Scientist: The target is a MoaD family protein from Geoglobus: MVVIELFATLRERYGKRAEVDARTLEEAVRKACEVFGEEFYREVYEEDGTLRDDRIILINGRNVKDMEKIPELREGDRIAIFPPIAGG
The starting design is an 86-residue minibinder: PPSSVSPEEIAILFSLFRKLSPEALQQILELYLAVAEAGDLKSFKRALINYGFSPKEADEAVKILSGMSEEEVREFFAEAMRRVSQ

A model of the two together, with the target as the first chain:
Amino acid sequence: MVVIELFATLRERYGKRAEVDARTLEEAVRKACEVFGEEFYREVYEEDGTLRDDRIILINGRNVKDMEKIPELREGDRIAIFPPIAGG
Amino acid sequence: PPSSVSPEEIAILFSLFRKLSPEALQQILELYLAVAEAGDLKSFKRALINYGFSPKEADEAVKILSGMSEEEVREFFAEAMRRVSQ
Repeated sequence: MVVIELFATLRERYGKRAEVDARTLEEAVRKACEVFGEEFYREVYEEDGTLRDDRIILINGRNVKDMEKIPELREGDRIAIFPPIAGG
Repeated sequence: PPSSVSPEEIAILFSLFRKLSPEALQQILELYLAVAEAGDLKSFKRALINYGFSPKEADEAVKILSGMSEEEVREFFAEAMRRVSQ
């Protein structure tokens, strides 16, 4: 099982967390939609399947944007998803 | 060990964050804590810059915060949120 945690306005709209059995980030997000709702998928992914640029997506505290390749998920991994900082 | 940050550095940090809403401060705290254990402060700096901090301001914030314990960081943000709510 991996844990997906949502923060700020995402937490308010969709919920705080989901636990899913997944081996890839996309699989984890897709399964998390069963908990958060189908609309959640587009908070993370664009229609063409790429990650949205304005999200901060962390796996065990490390941003996927800084990874050469997103690793396979392991039991107990934690995914944190933040929207842009509020305001402005 | 005890904090390696001076009162002057803490004052700089309050000045940097004084215009933010409580909501922005809470989100910044949560982001910092999420990345600090892994040591990935690049994501935190980028988030501050995207919000509107200059690169120099973001560098200063990262430098000061990284010298504080988790408990000190939580106490700072709690006080910062109190100040901006006045």
Where do they meet?

Colleague: The binder's second and third helices cover the target's strand residues Phe7, Ile56, Leu58 and Phe82, its Asn60 to Asn63 loop, nearby Asp66, and its tail from Pro83 onward. Every structure and binding outcome here is computed, not measured.

Scientist: With that design as the baseline, what does Leu31→Phe do in the binder's second helix?

Colleague: It is predicted to impair binding sharply. Leu31 rests against the target's Ile56 and Phe82. Phenylalanine keeps both and reaches Leu58, but the binder's Gln27 and Ile28 lose touch with target Ile85, and its Ser43 fits less closely against target Asn63. The larger ring probably props the surfaces apart.

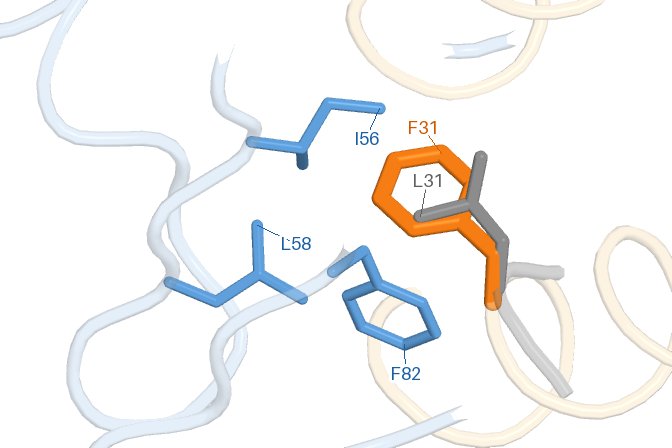
Leu31→Phe beside target Ile56, Leu58 and Phe82, with the old side chain gray, the new one orange and target residues blue. These views use one predicted model apiece and draw its polar contacts as dashes; the text follows the consensus of the predictions, so the two can differ.

Scientist: And Arg46→His, in the third helix?

Colleague: The modelled interaction gets much weaker. Arg46 forms a salt bridge with the target's Asp66. Histidine, shorter and mostly uncharged, finds no lasting partner, and binder Ile28 also slips off target Ile85. That suggests reach and positive charge matter here.

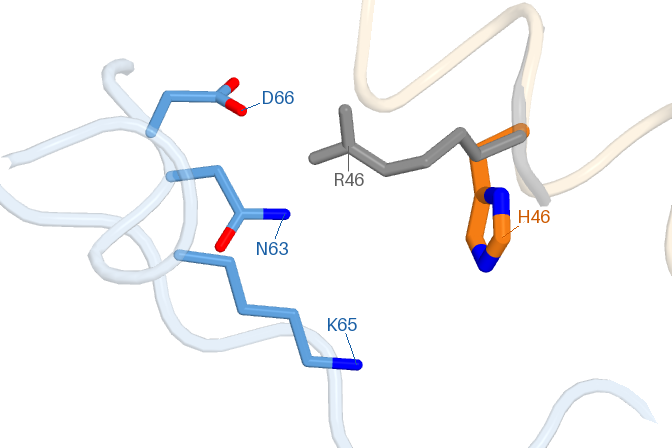
Arg46→His with target Asn63, Lys65 and Asp66.

Scientist: What about Ala24→Ser, in the second helix?

Colleague: It comes out behind in the prediction. Alanine grazes the target's Ile85 and Ala86, and serine gives that up. Binder Gln27 gains contact with target Pro83, but Ile28 and Tyr51 lose theirs with the tail's Ile85 and Gly87, respectively. A hydroxyl may suit this nonpolar edge poorly.

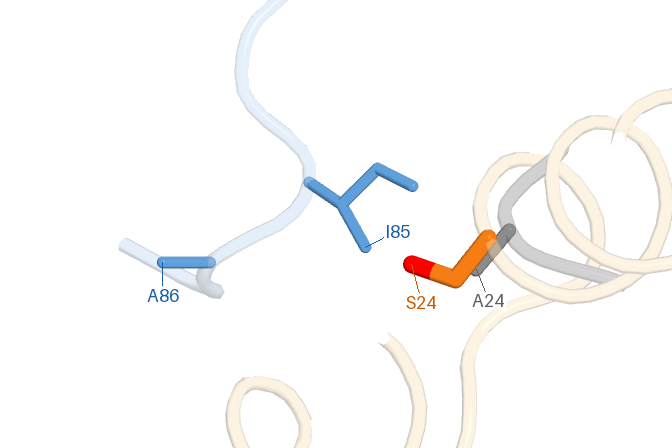
Ala24→Ser near target Ile85 and Ala86.

Scientist: How does Ala38→Val fare, at that helix's far end?

Colleague: It falls far behind in the prediction. Alanine lies against the target's Gly61 and Arg62, whereas valine keeps only Gly61, and binder Tyr51 loses target Gly87. There may be little room for a branched side chain against this loop.

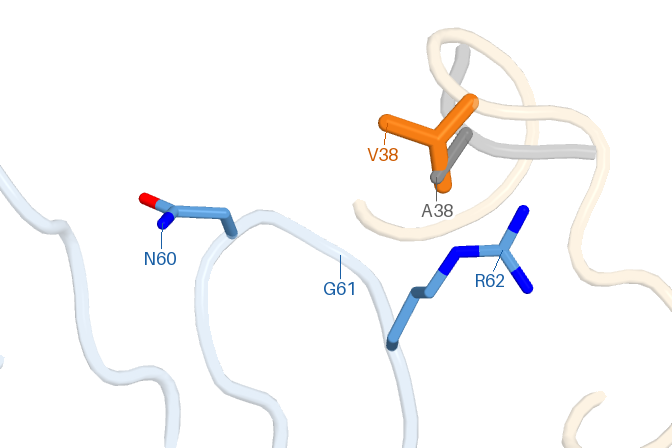
Ala38→Val beside target Asn60, Gly61 and Arg62.

Scientist: Suppose Gln27→Trp, Glu30→Lys, Lys42→Glu and Arg46→Asn come together.

Colleague: They are predicted to impair binding severely, and the binder cannot be placed reliably. In the baseline, Gln27 hydrogen-bonds to the target's backbone at Pro83, Pro84 and Ala86, and Glu30 pairs with target Arg11. Lys42 and Arg46 face target Asp66. The set removes polar partners and could put like charges together, though no single mutation can be blamed.

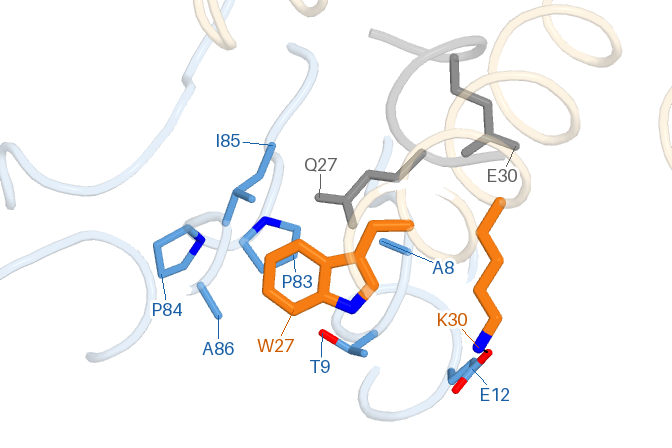
Gln27→Trp and Glu30→Lys with target Ala8, Thr9, Glu12 and Pro83 to Ala86.

Scientist: What happens with Val35→Ile, in the second helix?

Colleague: The modelled interaction gets stronger, so this becomes the baseline. Both side chains lean on the target's Leu58, and isoleucine's extra carbon plausibly fills that hydrophobic contact better. The binder's Asp40 also no longer sits close to target Asp66, which may ease repulsion.

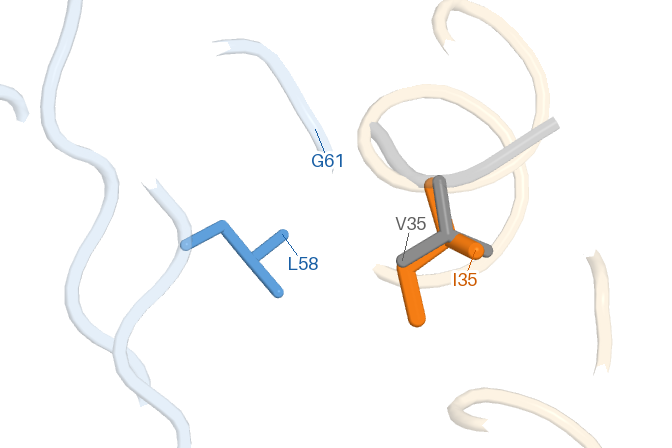
Val35→Ile beside target Leu58 and Gly61.

Scientist: On that baseline, what about Glu23→Asp, Gln27→Asn, Ala34→Lys and Arg46→Gln?

Colleague: The design comes out far behind in the prediction, with no trustworthy bound arrangement. Glu23 only brushes the target's Ala86 in the baseline, but the others have clearer roles. Asparagine may fall short of the backbone Gln27 reaches, lysine may crowd target Phe82 where Ala34 fits, and glutamine lacks Arg46's charge. These effects can't be separated.

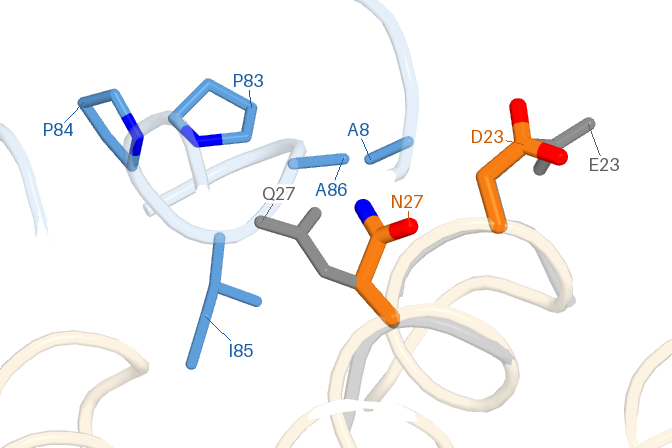
Gln27→Asn and Glu23→Asp, laid onto the earlier design's pose, with target Ala8 and Pro83 to Ala86.

Scientist: And Arg46→Ile alone?

Colleague: The modelled interaction gets far weaker. Isoleucine offers the target's Asp66 neither a charge nor a hydrogen bond, and the salt bridge disappears. With the other contacts unchanged, this is good evidence that the bridge itself contributes.

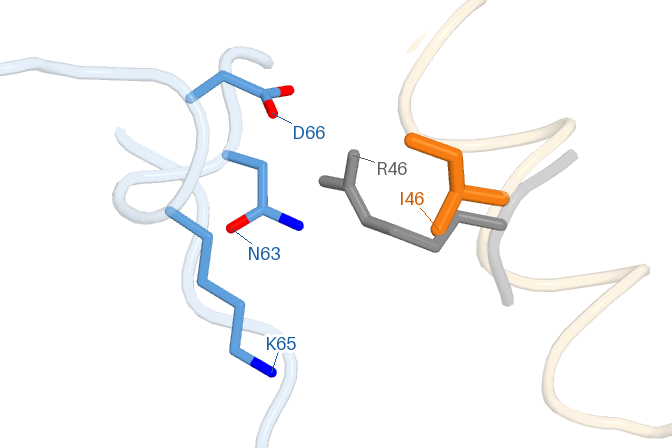
Arg46→Ile with target Asn63, Lys65 and Asp66.

Scientist: How about Ala38→Tyr, Ser43→Tyr, Arg46→His and Tyr51→Ile?

Colleague: Together they are predicted to impair binding greatly, despite new contacts. Tyr38 adds the target's Asn60, and Tyr43 spreads across its Arg62, Asn63 and Asp66, but without serine's hydrogen bond to Asn63. His46 manages a hydrogen bond to Asp66 in place of the salt bridge. Ile51 keeps target Ile85 while losing Gly87 and Gly88, and binder Gln27 loses its bond to target Pro83. Touching more of the loop apparently doesn't compensate.

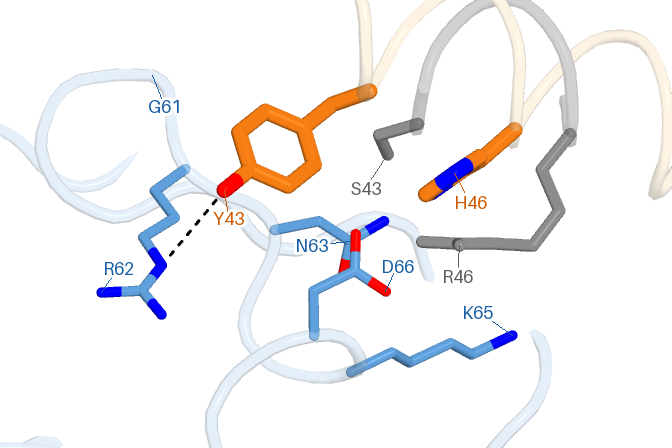
Ser43→Tyr and Arg46→His with target Gly61, Arg62, Asn63, Lys65 and Asp66.

Scientist: What do Glu30→Arg, Ile35→Tyr, Ala38→Leu and Tyr51→Lys give?

Colleague: A much weaker modelled interaction, and the binder's placement is uncertain. Arginine could repel the target's Arg11, which Glu30 attracts. Tyrosine and leucine add bulk where the baseline meets target Leu58 and Gly61, and lysine replaces the ring lying along the target's tail. Any of these could contribute.

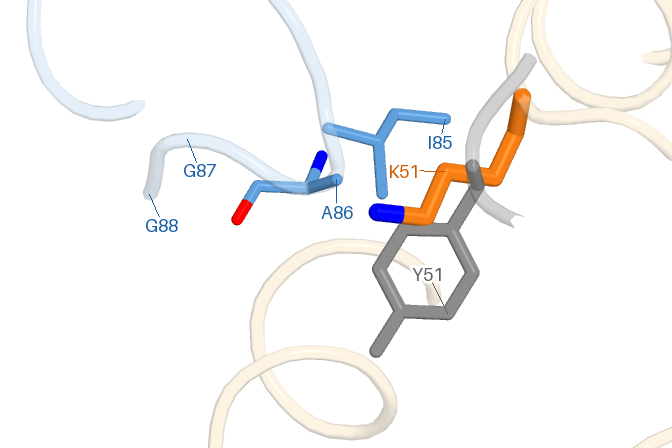
Tyr51→Lys beside target Ile85, Ala86, Gly87 and Gly88.

Scientist: And Ile12→Glu, Ser21→Thr, Glu30→Asp and Lys42→Arg?

Colleague: This design comes out ahead in the prediction, and all four mutations enter the baseline. Asp30 gives up the salt bridge to target Arg11, but keeps Phe7 and adds Phe82. Binder positions 12, in the first helix, and 21, in a loop, stay off the target, and Arg42 loses lysine's faint contact with target Asp66. A closer fit at position 30 might help, but nothing isolates it.

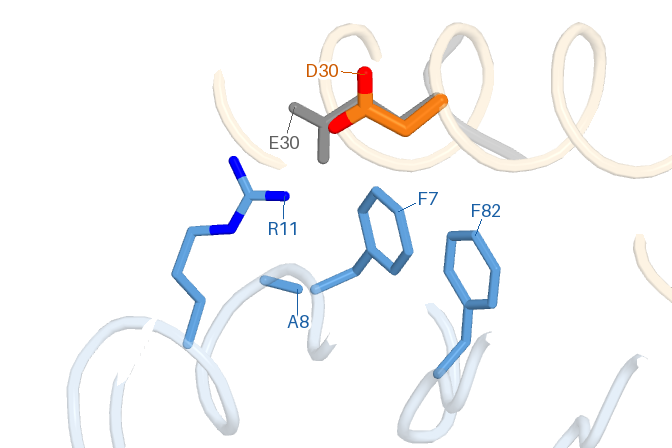
Glu30→Asp with target Phe7, Ala8, Arg11 and Phe82.

Scientist: What does Ser43→Thr do in the third helix?

Colleague: It is predicted to impair binding heavily. Threonine still hydrogen-bonds to the target's Asn63, but now presses against Ile56. Binder Arg42 gains contact with target Asp66, while Asp40 moves close to that like charge, and Gln27 loses all its hydrogen bonds to the target's tail. The added methyl may shift the whole binder.

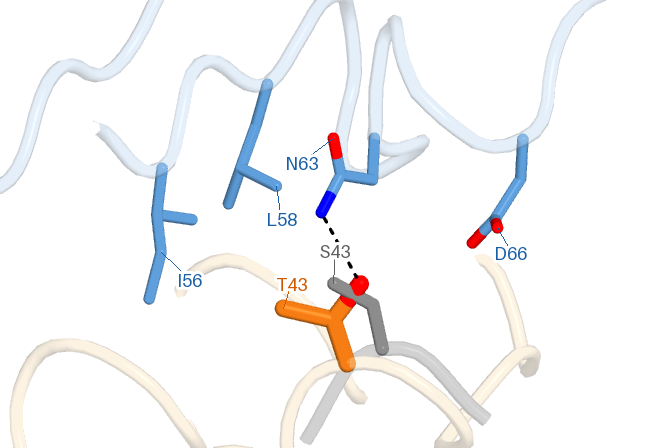
Ser43→Thr with target Ile56, Leu58, Asn63 and Asp66.

Scientist: What about Asp30→Thr, Ala38→Tyr, Ser43→Arg and Ala47→Ile?

Colleague: The design lands far behind in the prediction, without a dependable docking position. Threonine alters the residue beside target Phe7 and Phe82. The other mutations enlarge small side chains facing the target: Ala38 at Gly61, Ser43 at Asn63, and Ala47 near Ile56 and Ile85. Crowding is a reasonable guess.

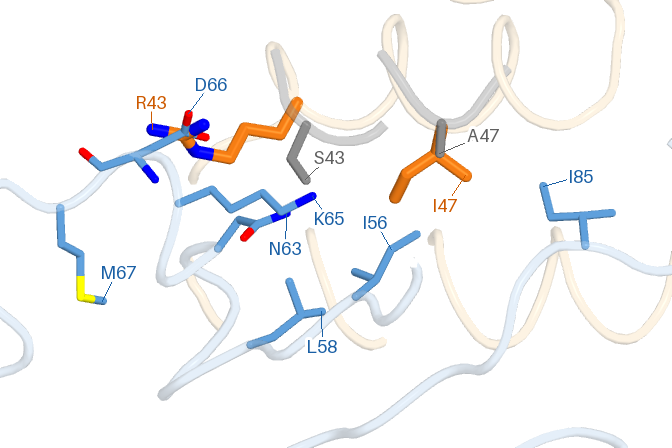
Ser43→Arg and Ala47→Ile, laid onto the earlier design's pose, with target Ile56, Leu58, Asn63, Asp66 and Ile85.

Scientist: And Gln27→Thr, Glu37→Asp, Arg42→Leu and Arg46→Glu?

Colleague: The modelled interaction gets much weaker. Thr27 still touches the target's Ala8 and Ile85 but makes no backbone hydrogen bonds. Asp37 loses the salt bridge Glu37 has with target Arg78. Leu42 only skims target Asp66, and Glu46 puts a negative charge beside it. Binder Ser43 gains hydrogen bonds, yet the second helix loses contacts with target Phe82 and Ile85. The losses probably add up.

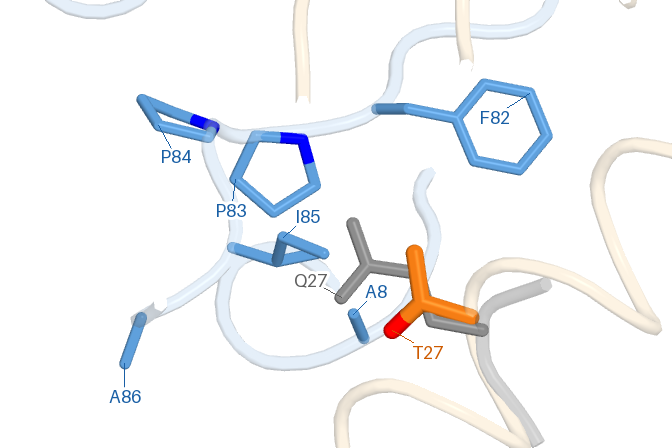
Gln27→Thr with target Ala8 and Phe82 to Ala86.

Scientist: How does Ser54→Thr fare, in the loop after the third helix?

Colleague: It is predicted to impair binding, though neither side chain engages the target. Binder Gln27 loses its bond to target Pro84, Ile28 leaves target Ile85, and Asp40 approaches target Asp66. The effect seems indirect, and the contacts don't reveal its origin.

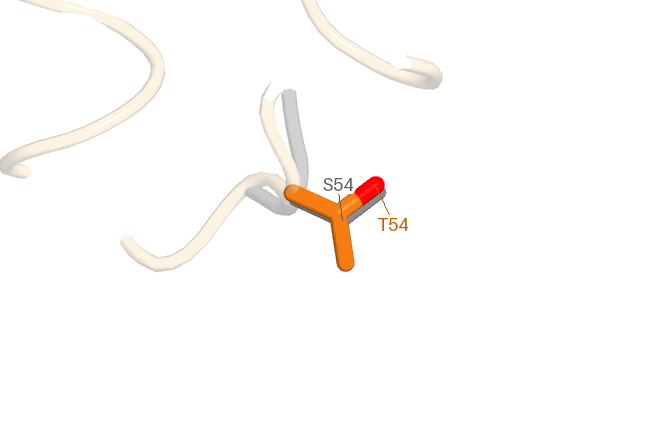
Ser54→Thr, with no target residue close enough to draw.

Scientist: And Leu20→Phe, in the loop before the second helix?

Colleague: It is predicted to improve binding and joins the baseline. Neither side chain has a steady partner on the target. Binder Ala24 settles against target Ile85, while Gln27's hydrogen bond to target Pro84 and Ser43's to target Asn63 both go. The ring might adjust the binder's own packing, but the contacts don't explain the gain.

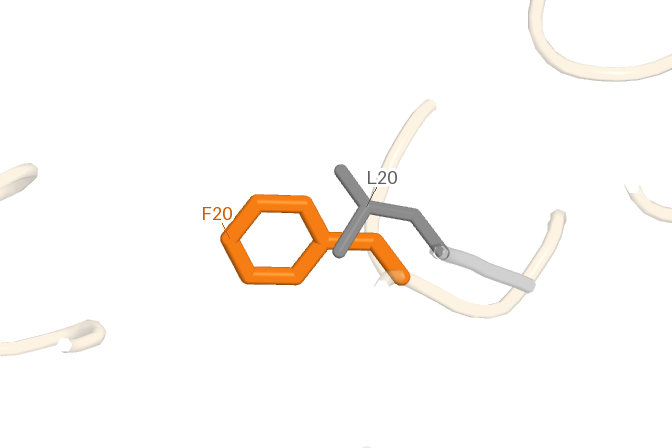
Leu20→Phe, with no target residue close enough to draw.

Scientist: Which design is best overall?

Colleague: That one, carrying Ile12→Glu, Leu20→Phe, Ser21→Thr, Glu30→Asp, Val35→Ile and Lys42→Arg. It comes out far ahead of the start in the prediction, with a confidently modelled interface.
Its sequence is: PPSSVSPEEIAELFSLFRKFTPEALQQILDLYLAIAEAGDLRSFKRALINYGFSPKEADEAVKILSGMSEEEVREFFAEAMRRVSQ

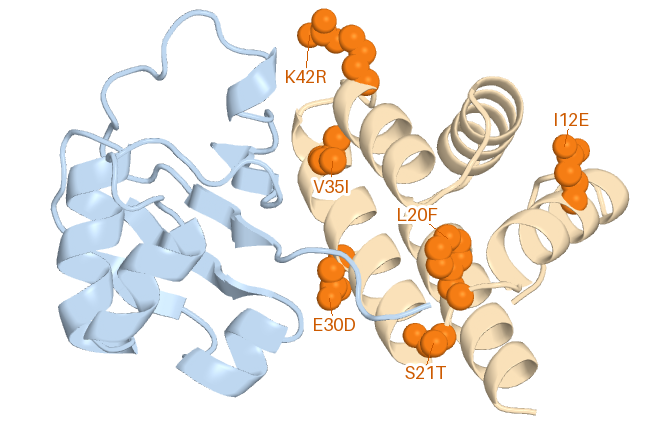
The whole final complex, target pale blue and binder pale orange, with side chains that differ from the start as orange spheres.

Scientist: So what does this target want from a binder?

Colleague: The predictions favor closely fitted hydrophobic side chains on the target's strands: Leu31 against Ile56 and Phe82, Ala34 against Phe82, and Ile35 against Leu58. Around the target's Ile85, they favor keeping the binder's Ala24, Ile28 and Tyr51, with Gln27 hydrogen-bonding to the tail's backbone, although the last three are never mutated alone.

The best-supported charge pair is binder Arg46 with target Asp66. Binder Glu37 also pairs with target Arg78, while the bridge to target Arg11 appears dispensable, with Asp30 lying beside the target's phenylalanines instead. Against the target's Gly61 to Asn63 stretch, the predictions favor the binder's small Ala38 and Ser43.

They argue against extra bulk at binder positions 31, 38 and 43, a hydroxyl at 24, losing the long positive side chain at 46, and probably bringing acidic groups close to the target's Asp66.